Recognition of a bacterial aldehyde-activating protein by a nanobody

The surface that this nanobody covered on a bacterial aldehyde-activating protein was built largely from strands, with contributions from loops and short helical stretches. It mixed aliphatic and aromatic side chains with polar and charged ones.

Target sequence: MKGSCACGNIQYELKDKFLIANYCHCSTCRKVHGAAFGTFGHAKAEAFQWIQGEESLIGYRSSEGNVRNFCQICGSNMPSVFAEINYVRIPLATLDDDPETKPVVHLYVKSKVPWFEIADTLPQYPEVVDLREWV

Starting nanobody sequence: EVQLVESGGRLVRTGGSLRLSCAASGLTPIGPLGSWFRQAPGKEREVVADIVLLTGKTWHADFVKGRFTISRDNAKNTVYLQMNSLKPEDTAVYYCARLSFFGDRNPVHWGQGTQVTVSS

Predicted starting complex, target first:
């Protein structure tokens, strides 16, 4: 499956399915995306490649070890690659193909904007999932 | 903050078996993956296996496929690595990790490591 930035300068490909996907309502994700929430797919970096425009990426360090990439031309959020741990995080909204994998959980709901209502039946967590509850 | 504690590493003979455990304490950040890595002397750390903590889907590196199995017990907040048919080249410090790429958090939490030694 392929994705791109809004101006088309940066293009990428993921040659496998996402392991999991989620909604994130944390304030950083909302502000970085300029949206009510962020959506992310999580995959193995070995299945990921930049097709073109990698030189146009710029990074923003939002926390220790968490660098968020953007297109320096149009500002679109782009994938973050963590090769040392064989991991890539992809903003789902930048995909040009249907990933088939849908978000399964809402995280950081305590930071959800008051003007957006979650209308689905997916699990919601104030911050992160309590694994003891996920049987 | 999450603390990860590995256990179960020891000396075993070639062809032997071990089970490593990685217990997490505190509020567990949900990353997509629980992982095992290893680092042999003079070599870089390499990923051995992953498990999607929410779904149980697994991935294993080719060099351990068919011999090692990652699993989890969410009620105990624990990830396991069952290692069978051990070889001398499996000798390494084994590290567990949790990948927590949700929100504005540190993407990886590492354990302290547990030594596995496989004798001829």
């Amino acid at each position: 499956m392929k994705g791109s930035c809004a101006c088309g300068n940066i293009q990428y490909e993921l040659k496998d399915k996402f392991l999991i996907a989620n909604y994130c309502h944390c304030s950083t994700c909302r502000k970085v995306h300029g949206a009510a929430f962020g959506t992310f797919g999580h995959a193995k970096a070995e299945a990921f490649q930049w097709i073109q425009g990698e030189e146009s990426l710029i990074g923003y360090r939002s926390s220790e070890g968490n660098v968020r990439n953007f297109c320096q031309i149009c500002g679109s959020n782009m994938p973050s690659v963590f090769a040392e741990i064989n991991y890539v995080r992809i903003p789902l909204a930048t995909l040009d193909d249907d990933p088939e994998t849908k978000p399964v959980v809402h995280l950081y709901v305590k930071s959800k904007v008051p003007w957006f209502e979650i209308a689905d039946t997916l699990p919601q967590y104030p911050e992160v999932v309590d694994l003891r509850e996920w049987v | 903050e999450v603390q990860l504690v590995e256990s179960g590493g020891r000396l075993v003979r070639t062809g032997g078996s071990l089970r490593l455990s990685c217990a997490a304490s505190g509020l567990t950040p949900i990353g997509p993956l629980g992982s095992w890595f290893r680092q042999a002397p003079g070599k870089e750390r390499e990923v051995v296996a992953d498990i999607v903590l929410l779904t149980g889907k697994t991935w294993h590196a080719d060099f351990v496929k068919g011999r090692f199995t990652i699993s989890r017990d969410n009620a105990k907040n624990t990830v396991y690595l069952q290692m069978n048919s051990l070889k001398p080249e499996d000798t390494a410090v084994y590290y567990c990790a949790r990948l927590s790429f949700f929100g504005d958090r540190n993407p990886v939490h590492w354990g302290q490591g547990t030594q596995v030694t496989v004798s001829s």

Every structure and every effect on binding described here was computed, not measured. Residues were numbered sequentially along each chain, without an antibody numbering scheme.

In the starting model, binder F37, L99, V108 and W110 gathered around target I85. In CDR2, D50 formed a salt bridge with target K44, and V52 lay against target L19 and I20. Each step was made on the best design so far, called the working design, which was replaced only when a variant improved on it.

The P29I+L99F+R105K variant was predicted to bind about as tightly as the starting design. In CDR1, isoleucine only grazed target V128, against which proline had rested. In CDR3, F99 kept target I85 but lost Y87, and position 105 stayed marginal. Binder D104 gained a backbone hydrogen bond to target S63, so small gains and losses may have cancelled.

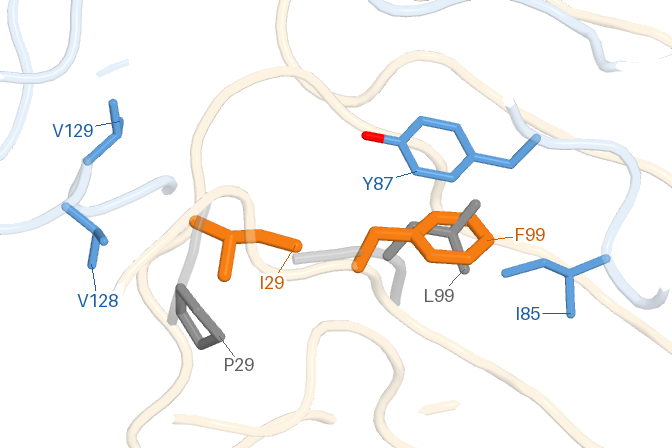
P29I and L99F beside target I85, Y87, V128 and V129, with old side chains in gray, new ones in orange and target residues in blue. The close-ups each come from a single predicted structure, whose polar contacts are dashed; the text follows the consensus of the predictions, so the two can differ.

What L27S+L33T+D50N did was reduce predicted binding sharply. The variant could not be placed reliably on the target. Binder L27 had lacked a steady partner, so the likelier causes were a smaller, more polar side chain against target L19 at position 33 and removal of the charge that paired with target K44.

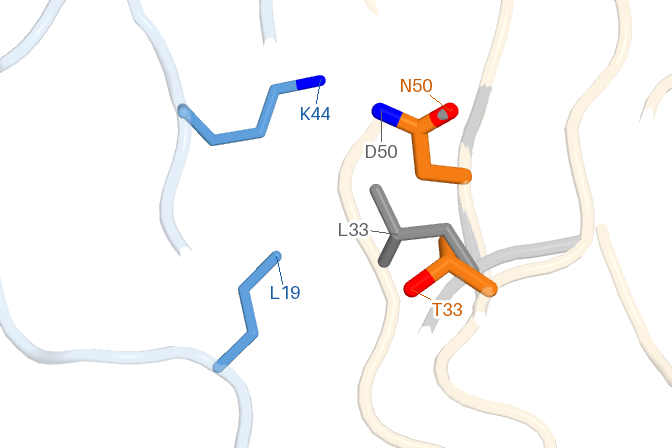
L33T and D50N laid onto the earlier pose, beside target L19 and K44.

The binder with P29S+S100N was predicted to outbind the starting design and became the working design. Serine lay against target V128 as proline had, and CDR3 position 100 made no lasting contact before or after. Binder D104 gained a hydrogen bond to target N66, suggesting an indirect effect on loop shape that could not be assigned to either substitution.

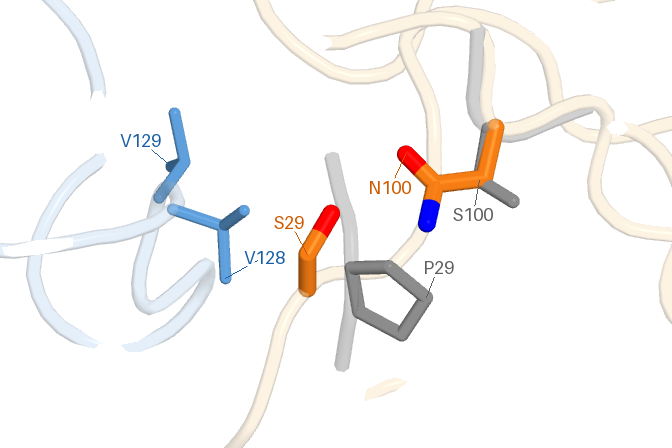
P29S and S100N, shown with target V128 and V129.

The R105M+P107S variant was expected to bind about as tightly as the working design and was not kept. Methionine gave up arginine's hydrogen bond to target Y108, and serine lost proline's packing against target G65 and N66. Binder N106 took up contacts with G65 and N66, which may have compensated.

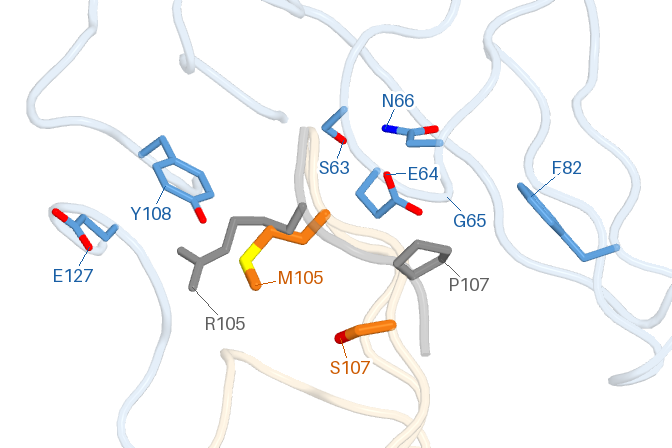
R105M and P107S near target G65, N66 and Y108.

The effect of F101W+F102H+N106K was a large fall in predicted binding. No dependable model of the complex emerged. In CDR3, F101 had nestled against target F82, I85 and Y87, and F102 against N22, H42 and L107. Tryptophan may have been too bulky for the first site, although the other substitutions could have contributed.

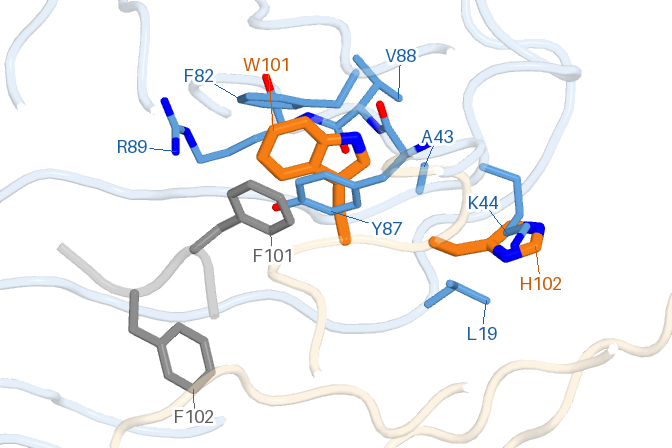
F101W and F102H laid onto the earlier pose, near target F82, Y87 and R89.

The binder with I30G+T55D+F101N was predicted to fall far short of the working design. Its position on the target was unresolved. Glycine removed the CDR1 side chain that had met target L131, aspartate put a charge near target I20, and asparagine offered an amide to the nonpolar site around target F82. Any of these could have cost hydrophobic contact.

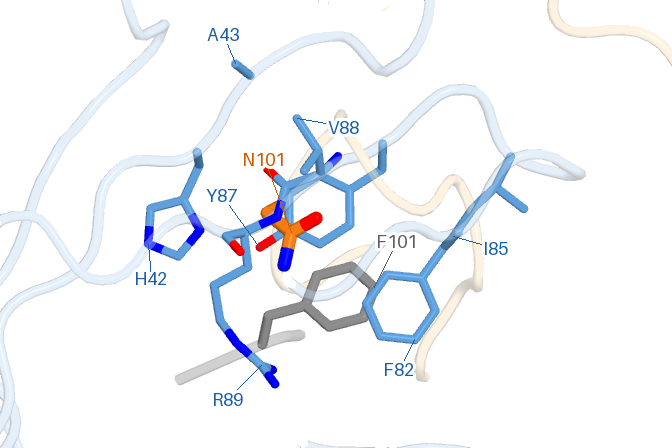
F101N laid onto the earlier pose, among target F82, I85 and Y87.

The P32N+F101R variant was computed to bind far less tightly than the working design. It too lacked a trustworthy pose. Arginine would be costly to bury against target F82, I85 and Y87. Binder P32 had only brushed target I20 and H42, but its ring may have helped to shape CDR1.

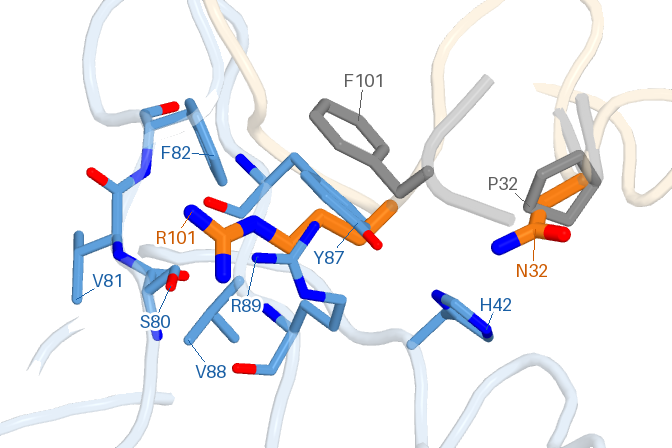
P32N and F101R laid onto the earlier pose, with target H42, F82, Y87 and R89.

What L27D+G103L did was weaken predicted binding. Position 27 still had no steady partner. In CDR3, G103 had sat near target C24, C26, C29 and R68, whereas leucine reached Y108 and V128 and made a backbone hydrogen bond to N66. Binder L99 meanwhile lost target I85, suggesting that the added bulk displaced part of the loop.

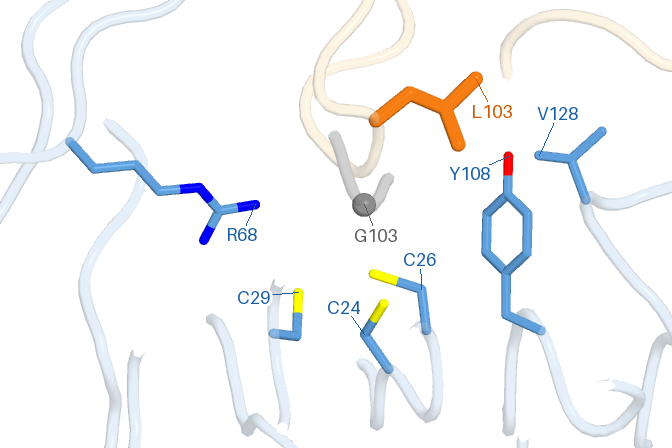
G103L with target C24, C26, C29, R68, Y108 and V128.

The binder with S29I+P32F+L54I underperformed the working design by a wide margin in the prediction. No reliable arrangement was found. In CDR2, L54 had contacted target I20, V129 and W134, and a differently branched side chain may have fitted poorly, as may a large ring at position 32. Isoleucine at 29 had been tolerated in the first step and was less suspect.

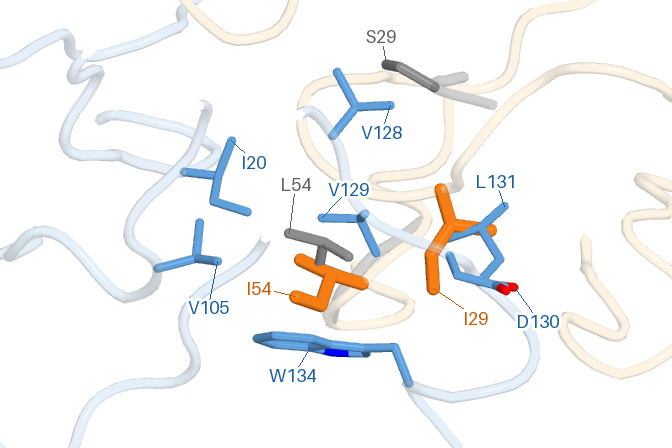
S29I and L54I laid onto the earlier pose, near target I20, V128, V129 and W134.

The L53V+G103A variant was predicted to bind less tightly than the working design. Valine preserved the CDR2 contact with target L131. Alanine made a backbone hydrogen bond to target N66, while binder D104 lost its own bond to that residue. Both replacements of G103 thus accompanied a loss, consistent with a need for glycine's small size or flexibility, though neither was tested alone.

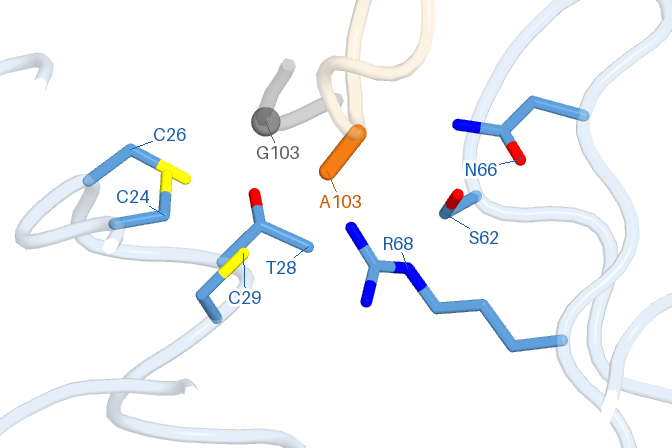
G103A beside target C24, C26, N66 and R68.

The effect of S29P+F101L+P107A was to strengthen predicted binding, and all three substitutions were carried forward. Leucine kept target Y87 but let go of F82 and I85, and neither P29 nor A107 held a steady contact. Elsewhere, binder D50 gained packing and a hydrogen bond with target Y87, and binder L54 moved from target I20 and V129 to V105. A smaller, still nonpolar residue at 101 may have let the interface settle differently, but the substituted residues' own contacts did not explain the gain.

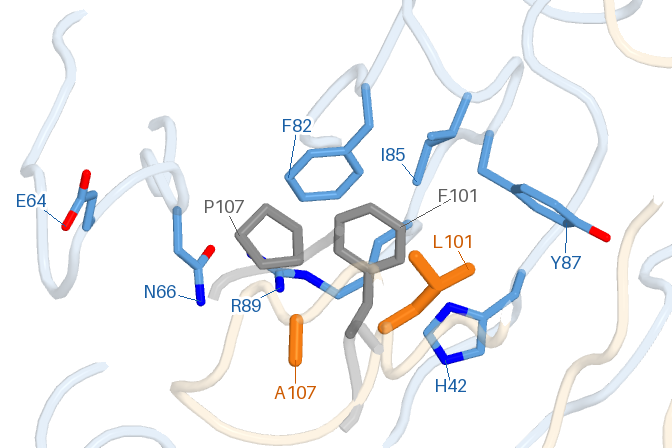
F101L and P107A with target N66, F82, I85 and Y87.

The binder with T28A+L53D was predicted to perform far worse than the new working design. Binder position 28 remained free of steady contacts. Aspartate lay against target L131, where L53 had made no lasting contact in this design, and binder D50 and L99 both lost target Y87. A carboxylate is costly to desolvate against a leucine, which plausibly contributed.

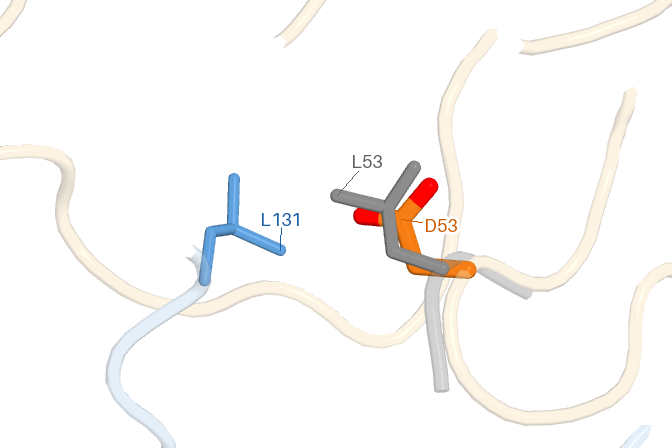
L53D beside target L131.

The D50S+F102Y variant was modelled as binding far less tightly than the working design. Serine lost both the salt bridge to target K44 and the hydrogen bond to Y87. Tyrosine kept target N22 and L107 but lost I20 and H42, and the binder shifted on the surface. Together with the earlier D50N variant, this pointed to a need for the acid, without clearing the tyrosine.

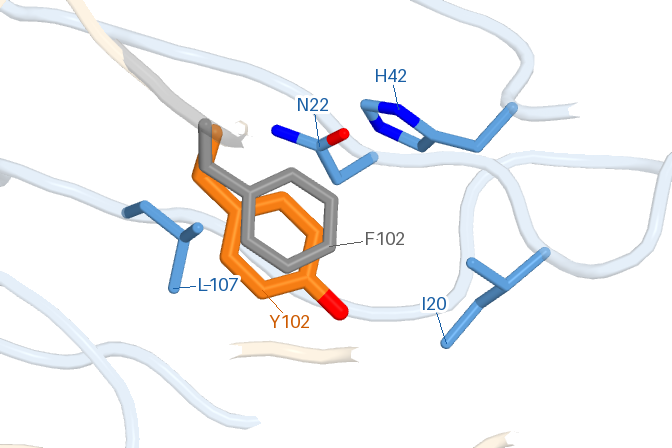
F102Y among target I20, N22, H42 and L107.

What L33I+N106V did was boost predicted binding, and the pair entered the working design. In CDR1, isoleucine met target Y87 as leucine had. In CDR3, valine gave up a hydrogen bond to the backbone of target G65, kept N66 and added F82, while binder L101 gained target I85. Fuller coverage of this hydrophobic patch probably outweighed the losses, which included binder K57's contacts with target F18 and L19.

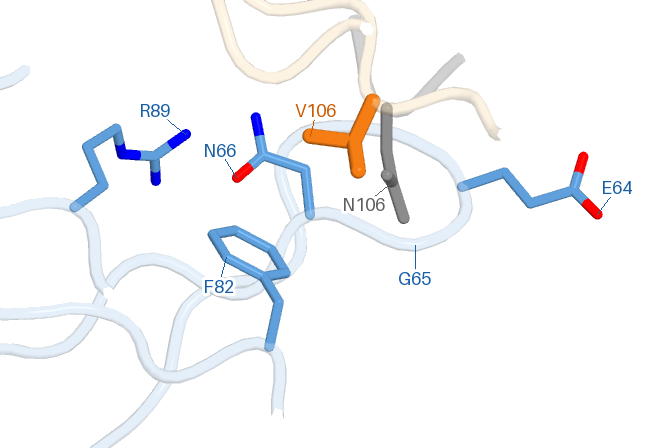
N106V beside target G65, N66 and F82.

The binder with F102G+R105P matched the working design in predicted binding and was not adopted. Glycine gave up the ring's packing against target I20, N22, H42 and L107, but made a backbone hydrogen bond to N22. Proline only skimmed target S63 and Y108, where arginine had held no steady contact. Binder L101 picked up target H42 and binder K57 recovered its contacts, perhaps offsetting the missing ring.

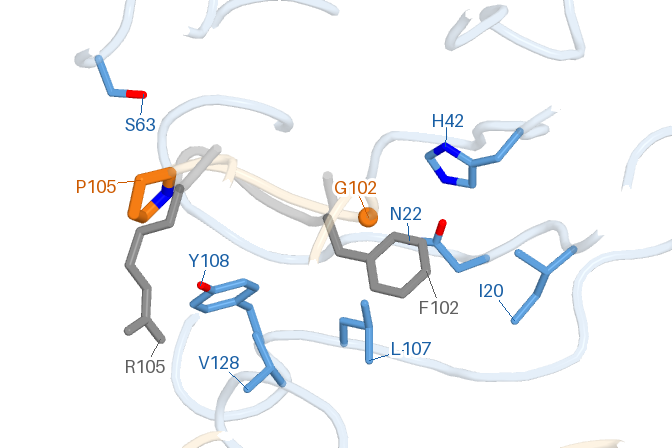
F102G and R105P with target I20, N22, H42, S63, L107 and Y108.

The I30M+V52L+V108L variant was predicted to bind far less tightly than the working design. Position 30 stayed peripheral, and L108 retained target I85. Leucine at 52 kept target I20 but lost L19, and binder V47, L54 and D104 lost contacts with target N86, V105 and S62, respectively. The longer side chains may have disturbed a close fit, though none could be blamed alone.

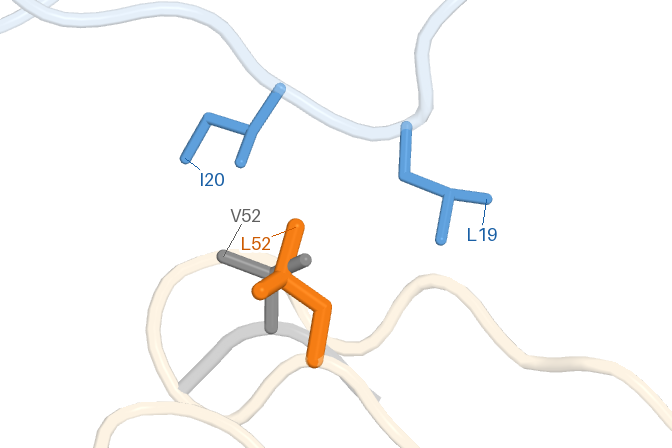
V52L beside target L19 and I20.

The best design overall carried L33I+S100N+F101L+N106V+P107A, with position 29 back to its original proline. It was predicted to bind far better than the starting nanobody, and its interface was modelled with confidence.

Final sequence: EVQLVESGGRLVRTGGSLRLSCAASGLTPIGPIGSWFRQAPGKEREVVADIVLLTGKTWHADFVKGRFTISRDNAKNTVYLQMNSLKPEDTAVYYCARLNLFGDRVAVHWGQGTQVTVSS

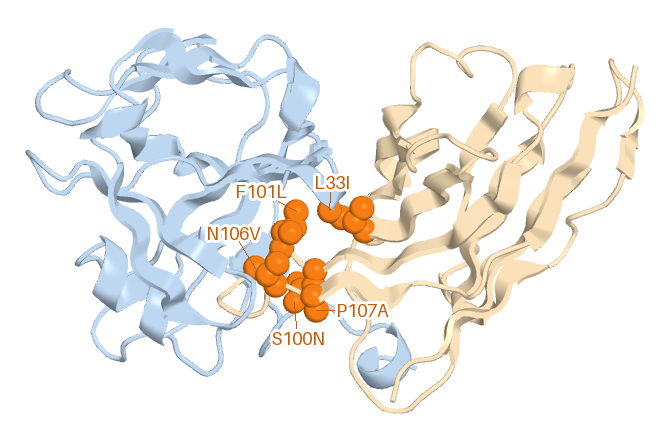
The whole final complex, with the target in pale blue, the binder in pale orange and side chains that differ from the start as orange spheres.

The predictions favored a binder that covered target F82, I85 and Y87 with mostly aliphatic side chains, supplied by I33, L99, L101, V106 and V108 alongside framework F37. Binder V52, L53 and L54 extended the nonpolar contact to target L19, I20, L131 and V105. Two binder acids met the polar sites: D50 paired with target K44 and Y87, and D104, which was never varied, engaged target S62, S63, N66 and R68. Glycine was preferred at binder position 103, whereas the ring at 102 and the arginine at 105 appeared replaceable. Since substitutions always came in groups, the features to avoid remained inferences: loss of the acid at 50, a charge at 53, a polar or very large residue at 101, replacement of P32, and extra bulk at 52 or 103.